The target is the PINIT domain of the E3 SUMO-protein ligase PIAS2 from Rattus norvegicus.

Target sequence: QPSPPIPPVHPDVQLKTLPFYDVLDVLIKPTSLVQSSIQRFQEKFFIFALTPQQVREICISRDFLPGGRRDYTVQVQLRLCLAETSCPQEDNYPNSLCIKVNGKLFPLPGYAPPPKNGIEQKRPGRPLNITSLVRLSSAVPNQISISWASEIGKNYSMSVYLVRQL

Starting minibinder sequence: GYEYEVYTKEEVAEFMRRFRERKEEFLEAYDAFKAAGGKDPELFERVKAAAERLRIVLRESDYVDYSGGYFPDDDYDDIKDLQPIVAEILRNQ

Here is the predicted structure of the unmutated complex.
């Protein structure tokens, strides 16, 4: 007998702190990736805006990597975890995760683990630095699309932070 | 739109060399400091200096990982283990 869906994530869902980051602001509070019991694949959209000061902080934090690449020490960080309130959660991805920021596909970090016993394995969860796809303007909001495959008995939460890398 | 820039395989390999070098330098300084009783201020200054150099590579690792960095999960775990140690040293200056 299938389990009923878990209730939407409450603001009390907490992620484990990341020692190498300071949270400057919560751009999107922990929010449930609500699953339909009849659809295998889900998609949900989220919107956040940056203040003029936040745009400036990101822009002035820009550093140059070899080859003309850009990195930002003040970053927009997307985190995904299980919707659990009993303890702080590690980063954890739903199945078949696909993220778009402002309509552009965000490639997931790391490598895809090899299949185990013919079963495709999920990437380990990591915080996601989506800054390169964020519109650095206070005049327009940013949109995040999260698509995933439903999992029986598991619900996930998303949240977005403005952080400073140590 | 900004397009995501990807490290080449050769750039990842060079990054891994730098990370492992900085890791070994840090661990060597840290182990020497602990072996001397964990209170020698000259040895602690060496730990801080090594931590600063390692910090730069730790910052870069997040970017390499996004752009086709081919970290085995064990190397990522090393970074995760080092981050709280390095952060404590650098924040408590």
């Amino acid at each position: 007998q299938p389990s009923p869906p878990i209730p939407p994530v409450h603001p009390d869902v907490q992620l484990k702190t990341l020692p190498f980051y300071d949270v400057l602001d919560v751009l999107i509070k922990p929010t449930s990736l609500v699953q339909s019991s009849i659809q295998r694949f889900q998609e949900k959209f989220f919107i956040f805006a940056l203040t003029p000061q936040q745009v400036r902080e990101i822009c002035i934090s820009r550093d140059f990597l070899p080859g003309g690449r850009r990195d930002y020490t003040v970053q927009v960080q997307l985190r995904l975890c299980l919707a659990e309130t009993s303890c702080p959660q590690e980063d954890n991805y739903p199945n078949s995760l696909c993220i778009k920021v402002n309509g552009k596909l965000f490639p997931l970090p790391g490598y895809a683990p090899p299949p185990k016993n013919g079963i495709e394995q999920k990437r380990p969860g990591r915080p996601l630095n989506i800054t390169s796809l964020v519109r650095l303007s206070s005049a327009v909001p940013n949109q995040i699309s999260i698509s995933w495959a439903s999992e029986i008995g598991k619900n996930y939460s998303m949240s977005v932070y403005l952080v400073r890398q140590l | 739109g900004y397009e995501y820039e990807v490290y080449t395989k050769e750039e990842v390999a060079e990054f891994m060399r730098r990370f492992r070098e900085r890791k070994e330098e840090f661990l060597e300084a840290y182990d020497a400091f602990k072996a001397a009783g964990g209170k020698d201020p000259e040895l602690f200054e060496r730990v801080k200096a090594a931590a600063e150099r390692l910090r730069i590579v730790l910052r870069e690792s997040d970017y390499v990982d996004y752009s086709g960095g081919y970290f085995p999960d064990d190397d990522y775990d090393d970074i995760k283990d080092l981050q709280p140690i390095v952060a404590e040293i650098l924040r408590n200056q």

All structures and binding outcomes described here were predicted by computation rather than measured.

## Step 1: Y66Q

The Y66Q variant was built from the starting design and was predicted to be a far weaker binder. In the binder's second helix, Tyr66 had rested against the target's Phe106, Pro109 and Asn129 and hydrogen-bonded to the Asn129 backbone. With glutamine there, the binder could not be placed reliably on the target. The ring may have steadied this particular sequence, and the starting design remained the incumbent.

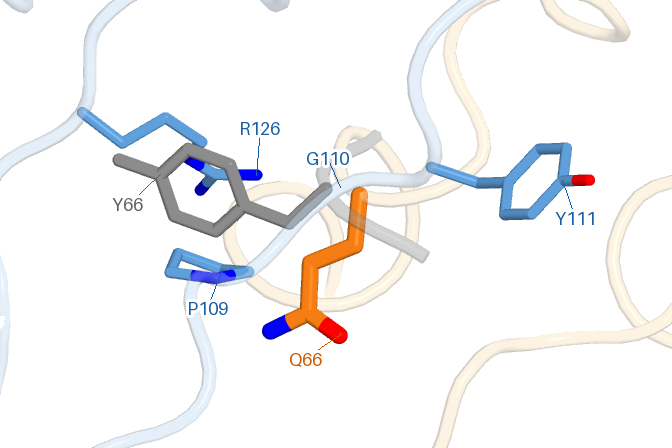
Y66Q, with the old binder laid onto the new pose, the old side chain in gray, the new one in orange, and target Pro109, Gly110, Tyr111 and Arg126 in blue. Here and below, any dashes link polar atoms that lie close in one sampled model; the text goes by what most predictions agree on, which may be fewer bonds.

## Step 2: E52N/Y66Q

When the binder carried E52N/Y66Q, its predicted affinity rose. Gln66 kept only the contact with target Pro109, and binder Tyr2 left target Ser132. Position 52, also in the second helix, made no lasting contact as either glutamate or asparagine. Since Y66Q alone had fared so badly, E52N evidently made the difference in this pairing, though the contacts did not show how. Both mutations were carried forward.

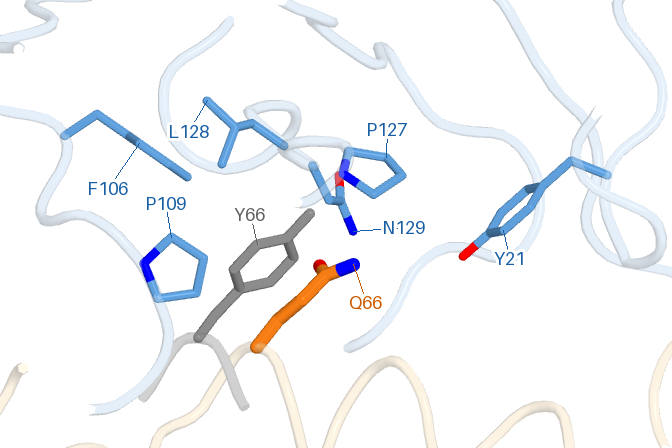
The Y66Q mutation of E52N/Y66Q, near target Phe106, Pro109 and Asn129.

## Step 3: F71L

With F71L, computed affinity improved over the incumbent. Neither phenylalanine nor leucine at this binder loop position touched the target consistently, but binder Tyr4 gained a contact with target Pro107. The benefit was presumably indirect, perhaps through the way a smaller hydrophobic side chain let the loop settle. The variant became the incumbent.

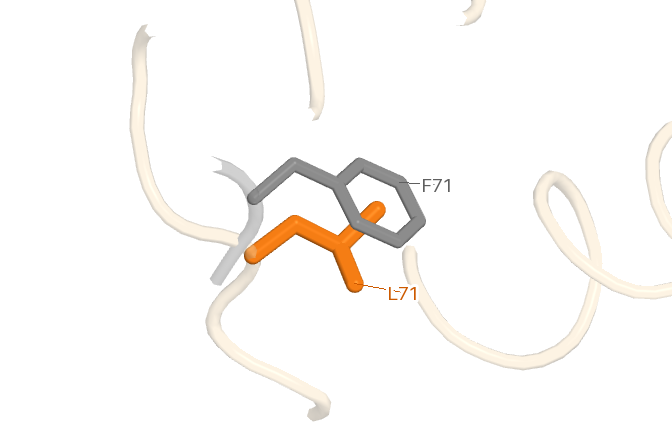
F71L, with no target residue near enough to be drawn.

## Step 4: Y63R

When it came to Y63R, modelled binding stayed about where it was. Like the tyrosine, arginine in the second helix lay against target Leu65, Arg69 and Asp71. It added a hydrogen bond to the backbone of target Arg70, but brought its positive charge close to that of Arg69. Elsewhere, binder Tyr2 gained contacts while binder Arg59 lost some. The gains and costs may have cancelled, and Tyr63 was kept.

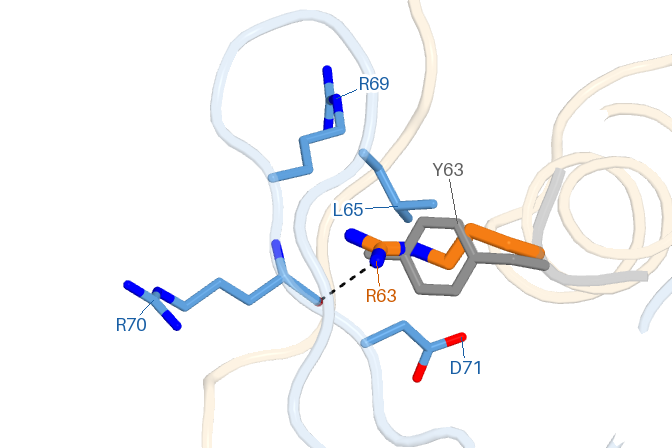
Y63R beside target Leu65, Arg69, Arg70 and Asp71.

## Step 5: Q83A

Built from the incumbent, the Q83A variant was predicted to be the weaker binder. Alanine at this third-helix position still touched target Phe20, but a methyl group offers an aromatic ring less surface than glutamine does. That may have mattered, as may the hydrogen bonds lost from binder Val6 to target Arg69 and from binder Arg55 to target Leu166. Gln83 stayed.

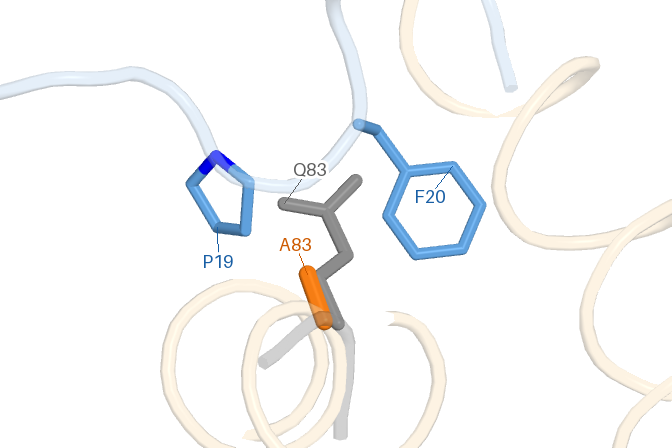
Q83A beside target Pro19 and Phe20.

## Step 6: R91A

Once the binder carried R91A, its expected affinity fell steeply. From the third helix, Arg91 had formed a salt bridge with target Asp22, hydrogen-bonded to the backbone of target Pro19 and leaned on target Leu166. Alanine has neither the charge nor the reach for this, and no dependable bound arrangement emerged. The arginine appeared to be an anchor and was retained.

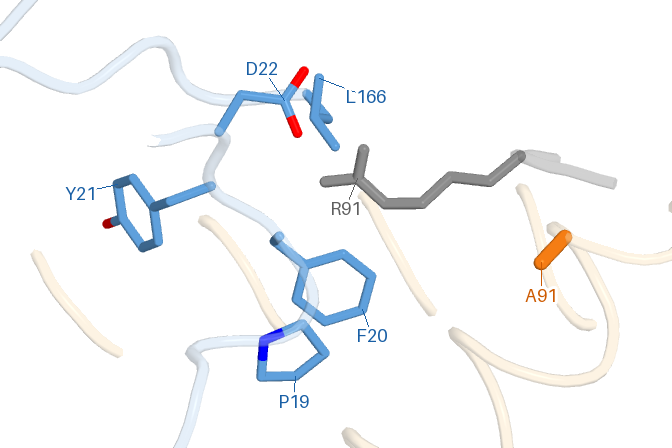
R91A with target Pro19, Asp22 and Leu166.

## Step 7: V6A

For V6A, predicted affinity improved slightly over the incumbent. This residue in the binder's N-terminal loop hydrogen-bonded to target Arg69 through its backbone, which alanine did just as valine had. Neighbouring Glu5 traded its salt bridge with that arginine for a backbone hydrogen bond, and binder Arg59 lost a hydrogen bond to target Gln165. Valine's branched side chain seemed dispensable, and V6A was carried forward.

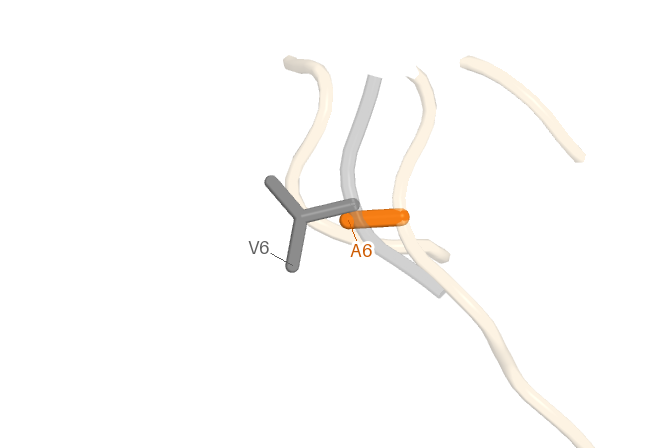
V6A, with no target residue close enough to appear.

## Step 8: Y70A

As for Y70A, computed binding was essentially unchanged. Tyr70, in a binder loop, had lain against target Tyr111, whereas alanine made no persistent contact. Binder Gln66 also let go of target Pro109 and Asn129. New contacts from the binder's first two residues to target Val134, Arg70 and Asp71 may have compensated. The incumbent stood.

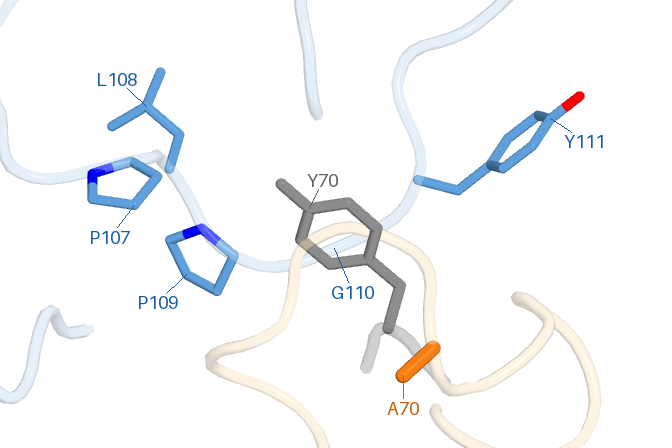
Y70A beside the target stretch from Pro107 to Tyr111.

## Step 9: Y70S

The Y70S variant, made from the same incumbent, was predicted to be neither stronger nor weaker. Serine, although small and polar, touched target Gly110 and Tyr111, while binder Tyr2 and Glu3 engaged target Lys104. Together with the previous step, this suggested that the ring at position 70 was not essential in this background. The mutation was not adopted.

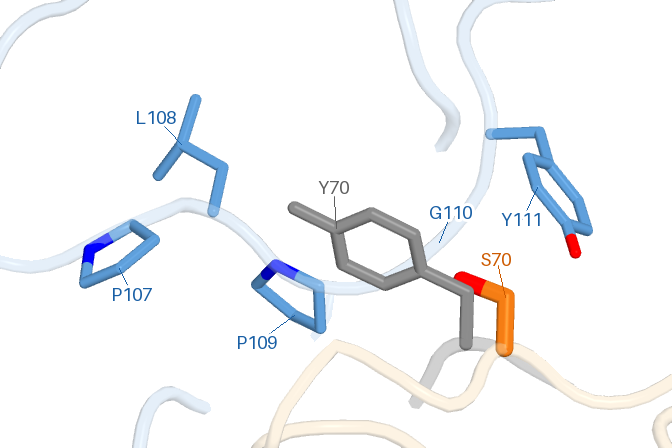
Y70S with target Pro109, Gly110 and Tyr111.

## Step 10: R91H

With R91H in the binder, modelled affinity fell. Histidine only grazed target Leu166 and reproduced neither the salt bridge to target Asp22 nor the hydrogen bond to target Pro19. Binder Gln66 also lost its hold on target Asn129. Histidine is shorter than arginine and mostly uncharged at neutral pH, so this result, like that for alanine, pointed to a need for length and positive charge. Arg91 stayed.

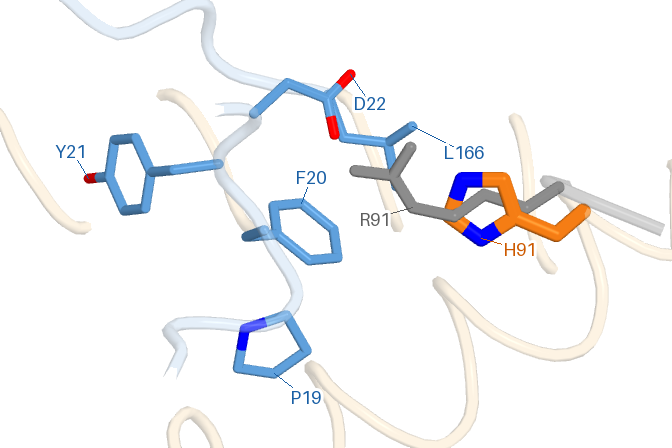
R91H near target Pro19, Asp22 and Leu166.

## Step 11: P84V

P84V brought a slight improvement in predicted affinity over the incumbent. Both residues sat against target Pro19, and the only contact change was a lost hydrogen bond from binder Gln66 to target Asn129, so the contacts did not explain the gain. Proline lacks the amide hydrogen used in helical hydrogen bonding, and replacing it may have eased the third helix. The variant became the incumbent.

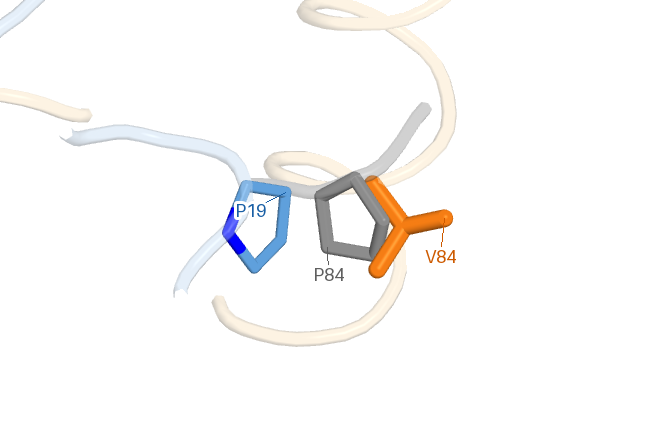
P84V beside target Pro19.

## Step 12: Y70A

When it came to Y70A on the new incumbent, predicted binding probably got worse. Tyrosine's packing against target Tyr111 gave way to a hydrogen bond from the alanine backbone, and the binder shifted on the target. Binder Tyr4 lost its contact with target Phe106 and its hydrogen bonds to target Asn129. The contrast with step 8 hinted that a mutation's cost can depend on its background. Tyr70 was kept.

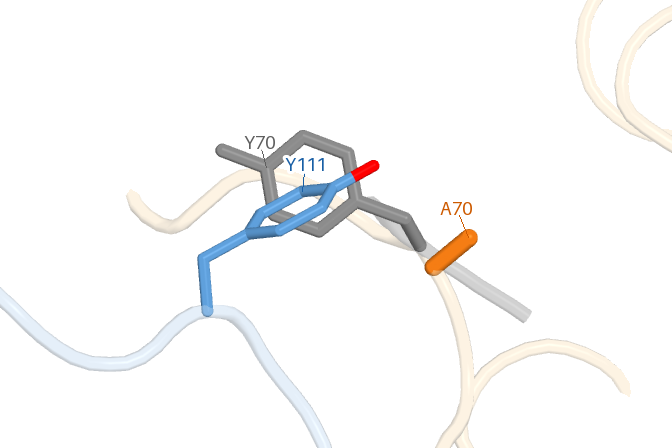
Y70A and target Tyr111, with the old binder laid onto the new pose.

## Step 13: R59S

The R59S variant was built from the incumbent and was computed to be by far the weaker binder. Arg59, in the second helix, had stretched along target Thr73 and Gln165 and hydrogen-bonded to the backbone of target Leu166. Serine kept that bond and added one from its own backbone to Gln165, but the packing vanished. Binder Tyr4 again left target Phe106 and Asn129. Hydrogen bonds apparently could not replace the long side chain, and Arg59 stayed.

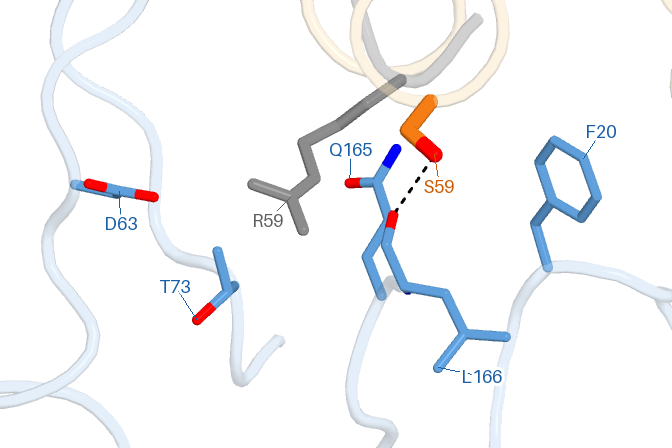
R59S among target Phe20, Thr73, Gln165 and Leu166.

## Step 14: Q83A

When the updated incumbent carried Q83A, its predicted affinity fell. As in step 5, alanine still touched target Phe20. This time binder Tyr2 and Glu3 found contacts around target Gly67 to Arg70, while binder Tyr4 lost those with target Phe106 and Asn129. A decline in both backgrounds suggested that glutamine's extra length was useful, and it was retained.

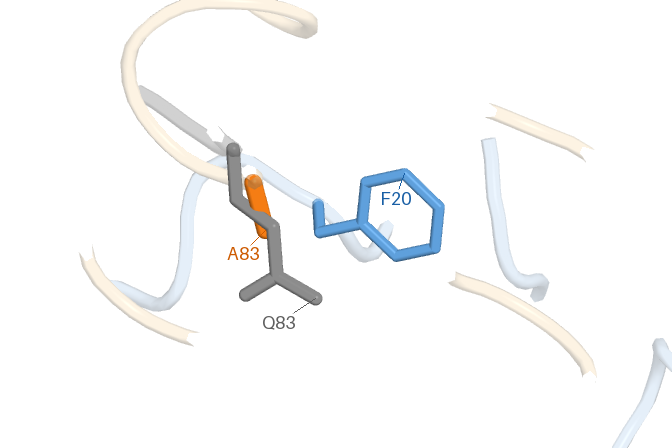
Q83A next to target Phe20.

## Step 15: V84K

With V84K, expected affinity improved slightly over the incumbent. Lysine kept the contact with target Pro19, plausibly through the hydrocarbon part of its side chain, and formed no salt bridge itself. Binder Glu3 gained one with target Lys104, while binder Arg55 lost its hydrogen bond to target Leu166. Proline, valine and lysine are progressively better suited to a helix, which may explain the successive small gains here. Lys84 was carried forward.

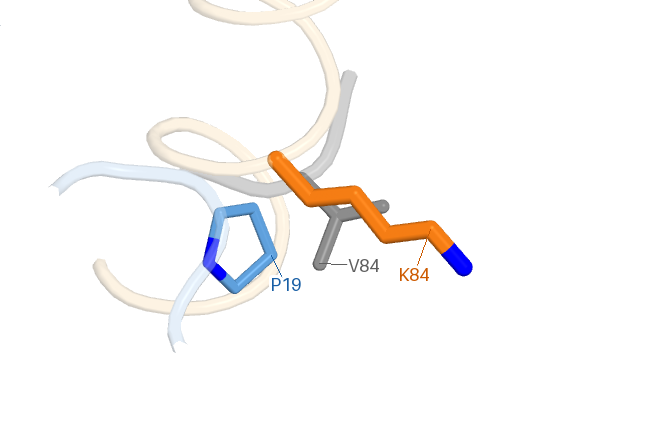
V84K beside target Pro19.

## Step 16: L58I

In the case of L58I, modelled binding got much worse. Leu58, in the second helix, had pressed against target Phe20, and with isoleucine no trustworthy placement of the binder was found. The two residues match in size and are both hydrophobic, but isoleucine branches closer to the backbone. That shape may have spoiled the fit against the ring or within the binder itself. Leu58 stayed.

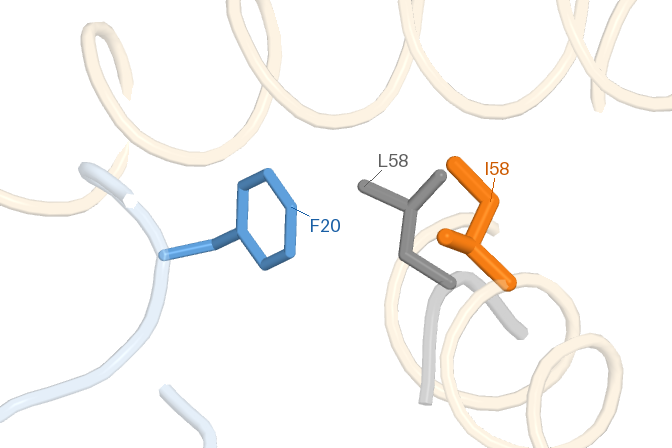
L58I beside target Phe20.

## Step 17: Y2F

Made from the incumbent, the Y2F variant was predicted to bind neither more nor less strongly. Tyr2, in the N-terminal loop, had touched target Arg70. Phenylalanine, lacking the hydroxyl, lay instead against target Tyr72 and Ser132, with a backbone hydrogen bond to the serine. Among other changes, binder Glu3 lost its salt bridge with target Lys104. The loop seemed to have several comparable arrangements, and the incumbent stood.

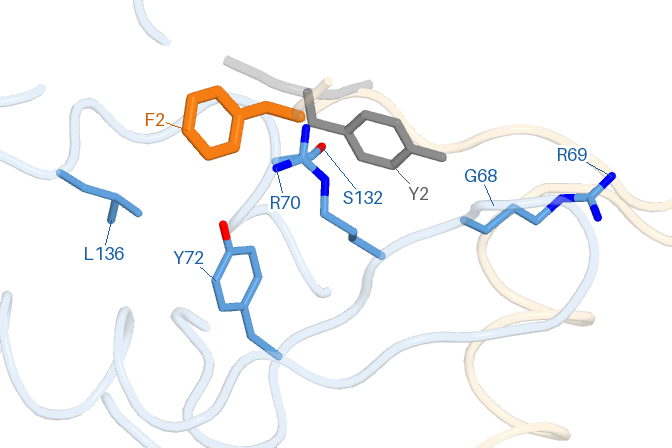
Y2F with target Arg70, Tyr72 and Ser132.

## Step 18: D62M

When the binder carried D62M, its computed affinity held about steady. Asp62, in the second helix, had hydrogen-bonded to target Tyr21, whereas methionine only brushed that residue and target Gln165. The binder's Gly1 and Tyr2 gained contacts as its Glu3 and Gln66 lost some. The hydrogen bond may have been worth little overall, since aspartate must shed water to form it. Asp62 was kept.

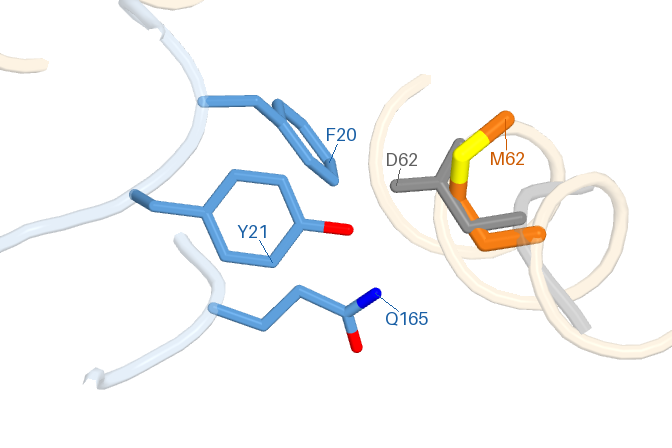
D62M near target Phe20, Tyr21 and Gln165.

## The resulting design

The best design was the incumbent from step 15, which carried V6A/E52N/Y66Q/F71L/P84K relative to the start. It was predicted to bind far better than the starting design, with a confidently modelled interface.

Final sequence: GYEYEAYTKEEVAEFMRRFRERKEEFLEAYDAFKAAGGKDPELFERVKAAANRLRIVLRESDYVDQSGGYLPDDDYDDIKDLQKIVAEILRNQ

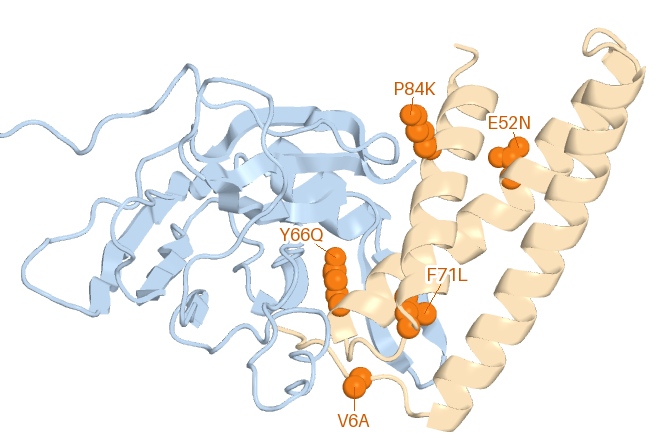
The whole final complex, with the target in pale blue, the binder in pale orange and the side chains that differ from the start as orange spheres.

## What this target wants from a binder

The predictions favored a binder whose second and third helices covered the target patch formed by Pro19, Phe20, Asp22, Gln165 and Leu166. On the binder, that meant leucine at 58 and glutamine at 83 against the phenylalanine ring, a long arginine at 59 along the target's C-terminal residues, and arginine at 91 to reach the aspartate. Shortening the side chain at 59, 83 or 91, or moving the branch at 58, were the changes to avoid.

The predicted gains came from outside these anchors. Lysine at 84 and alanine at 6 each helped slightly, and leucine at 71 helped without a stable target contact. Glutamine at 66 was favored together with asparagine at 52, and strongly disfavored alone.

Binder positions 2, 62 and 63 tolerated the replacements tried. Tyrosine was the safer choice at 70, where tolerance seemed to depend on the background. The N-terminal loop changed partners readily, but variants in which binder Tyr4 lost target Phe106 and Asn129 tended to fare worse, so the predictions favored preserving those contacts as well.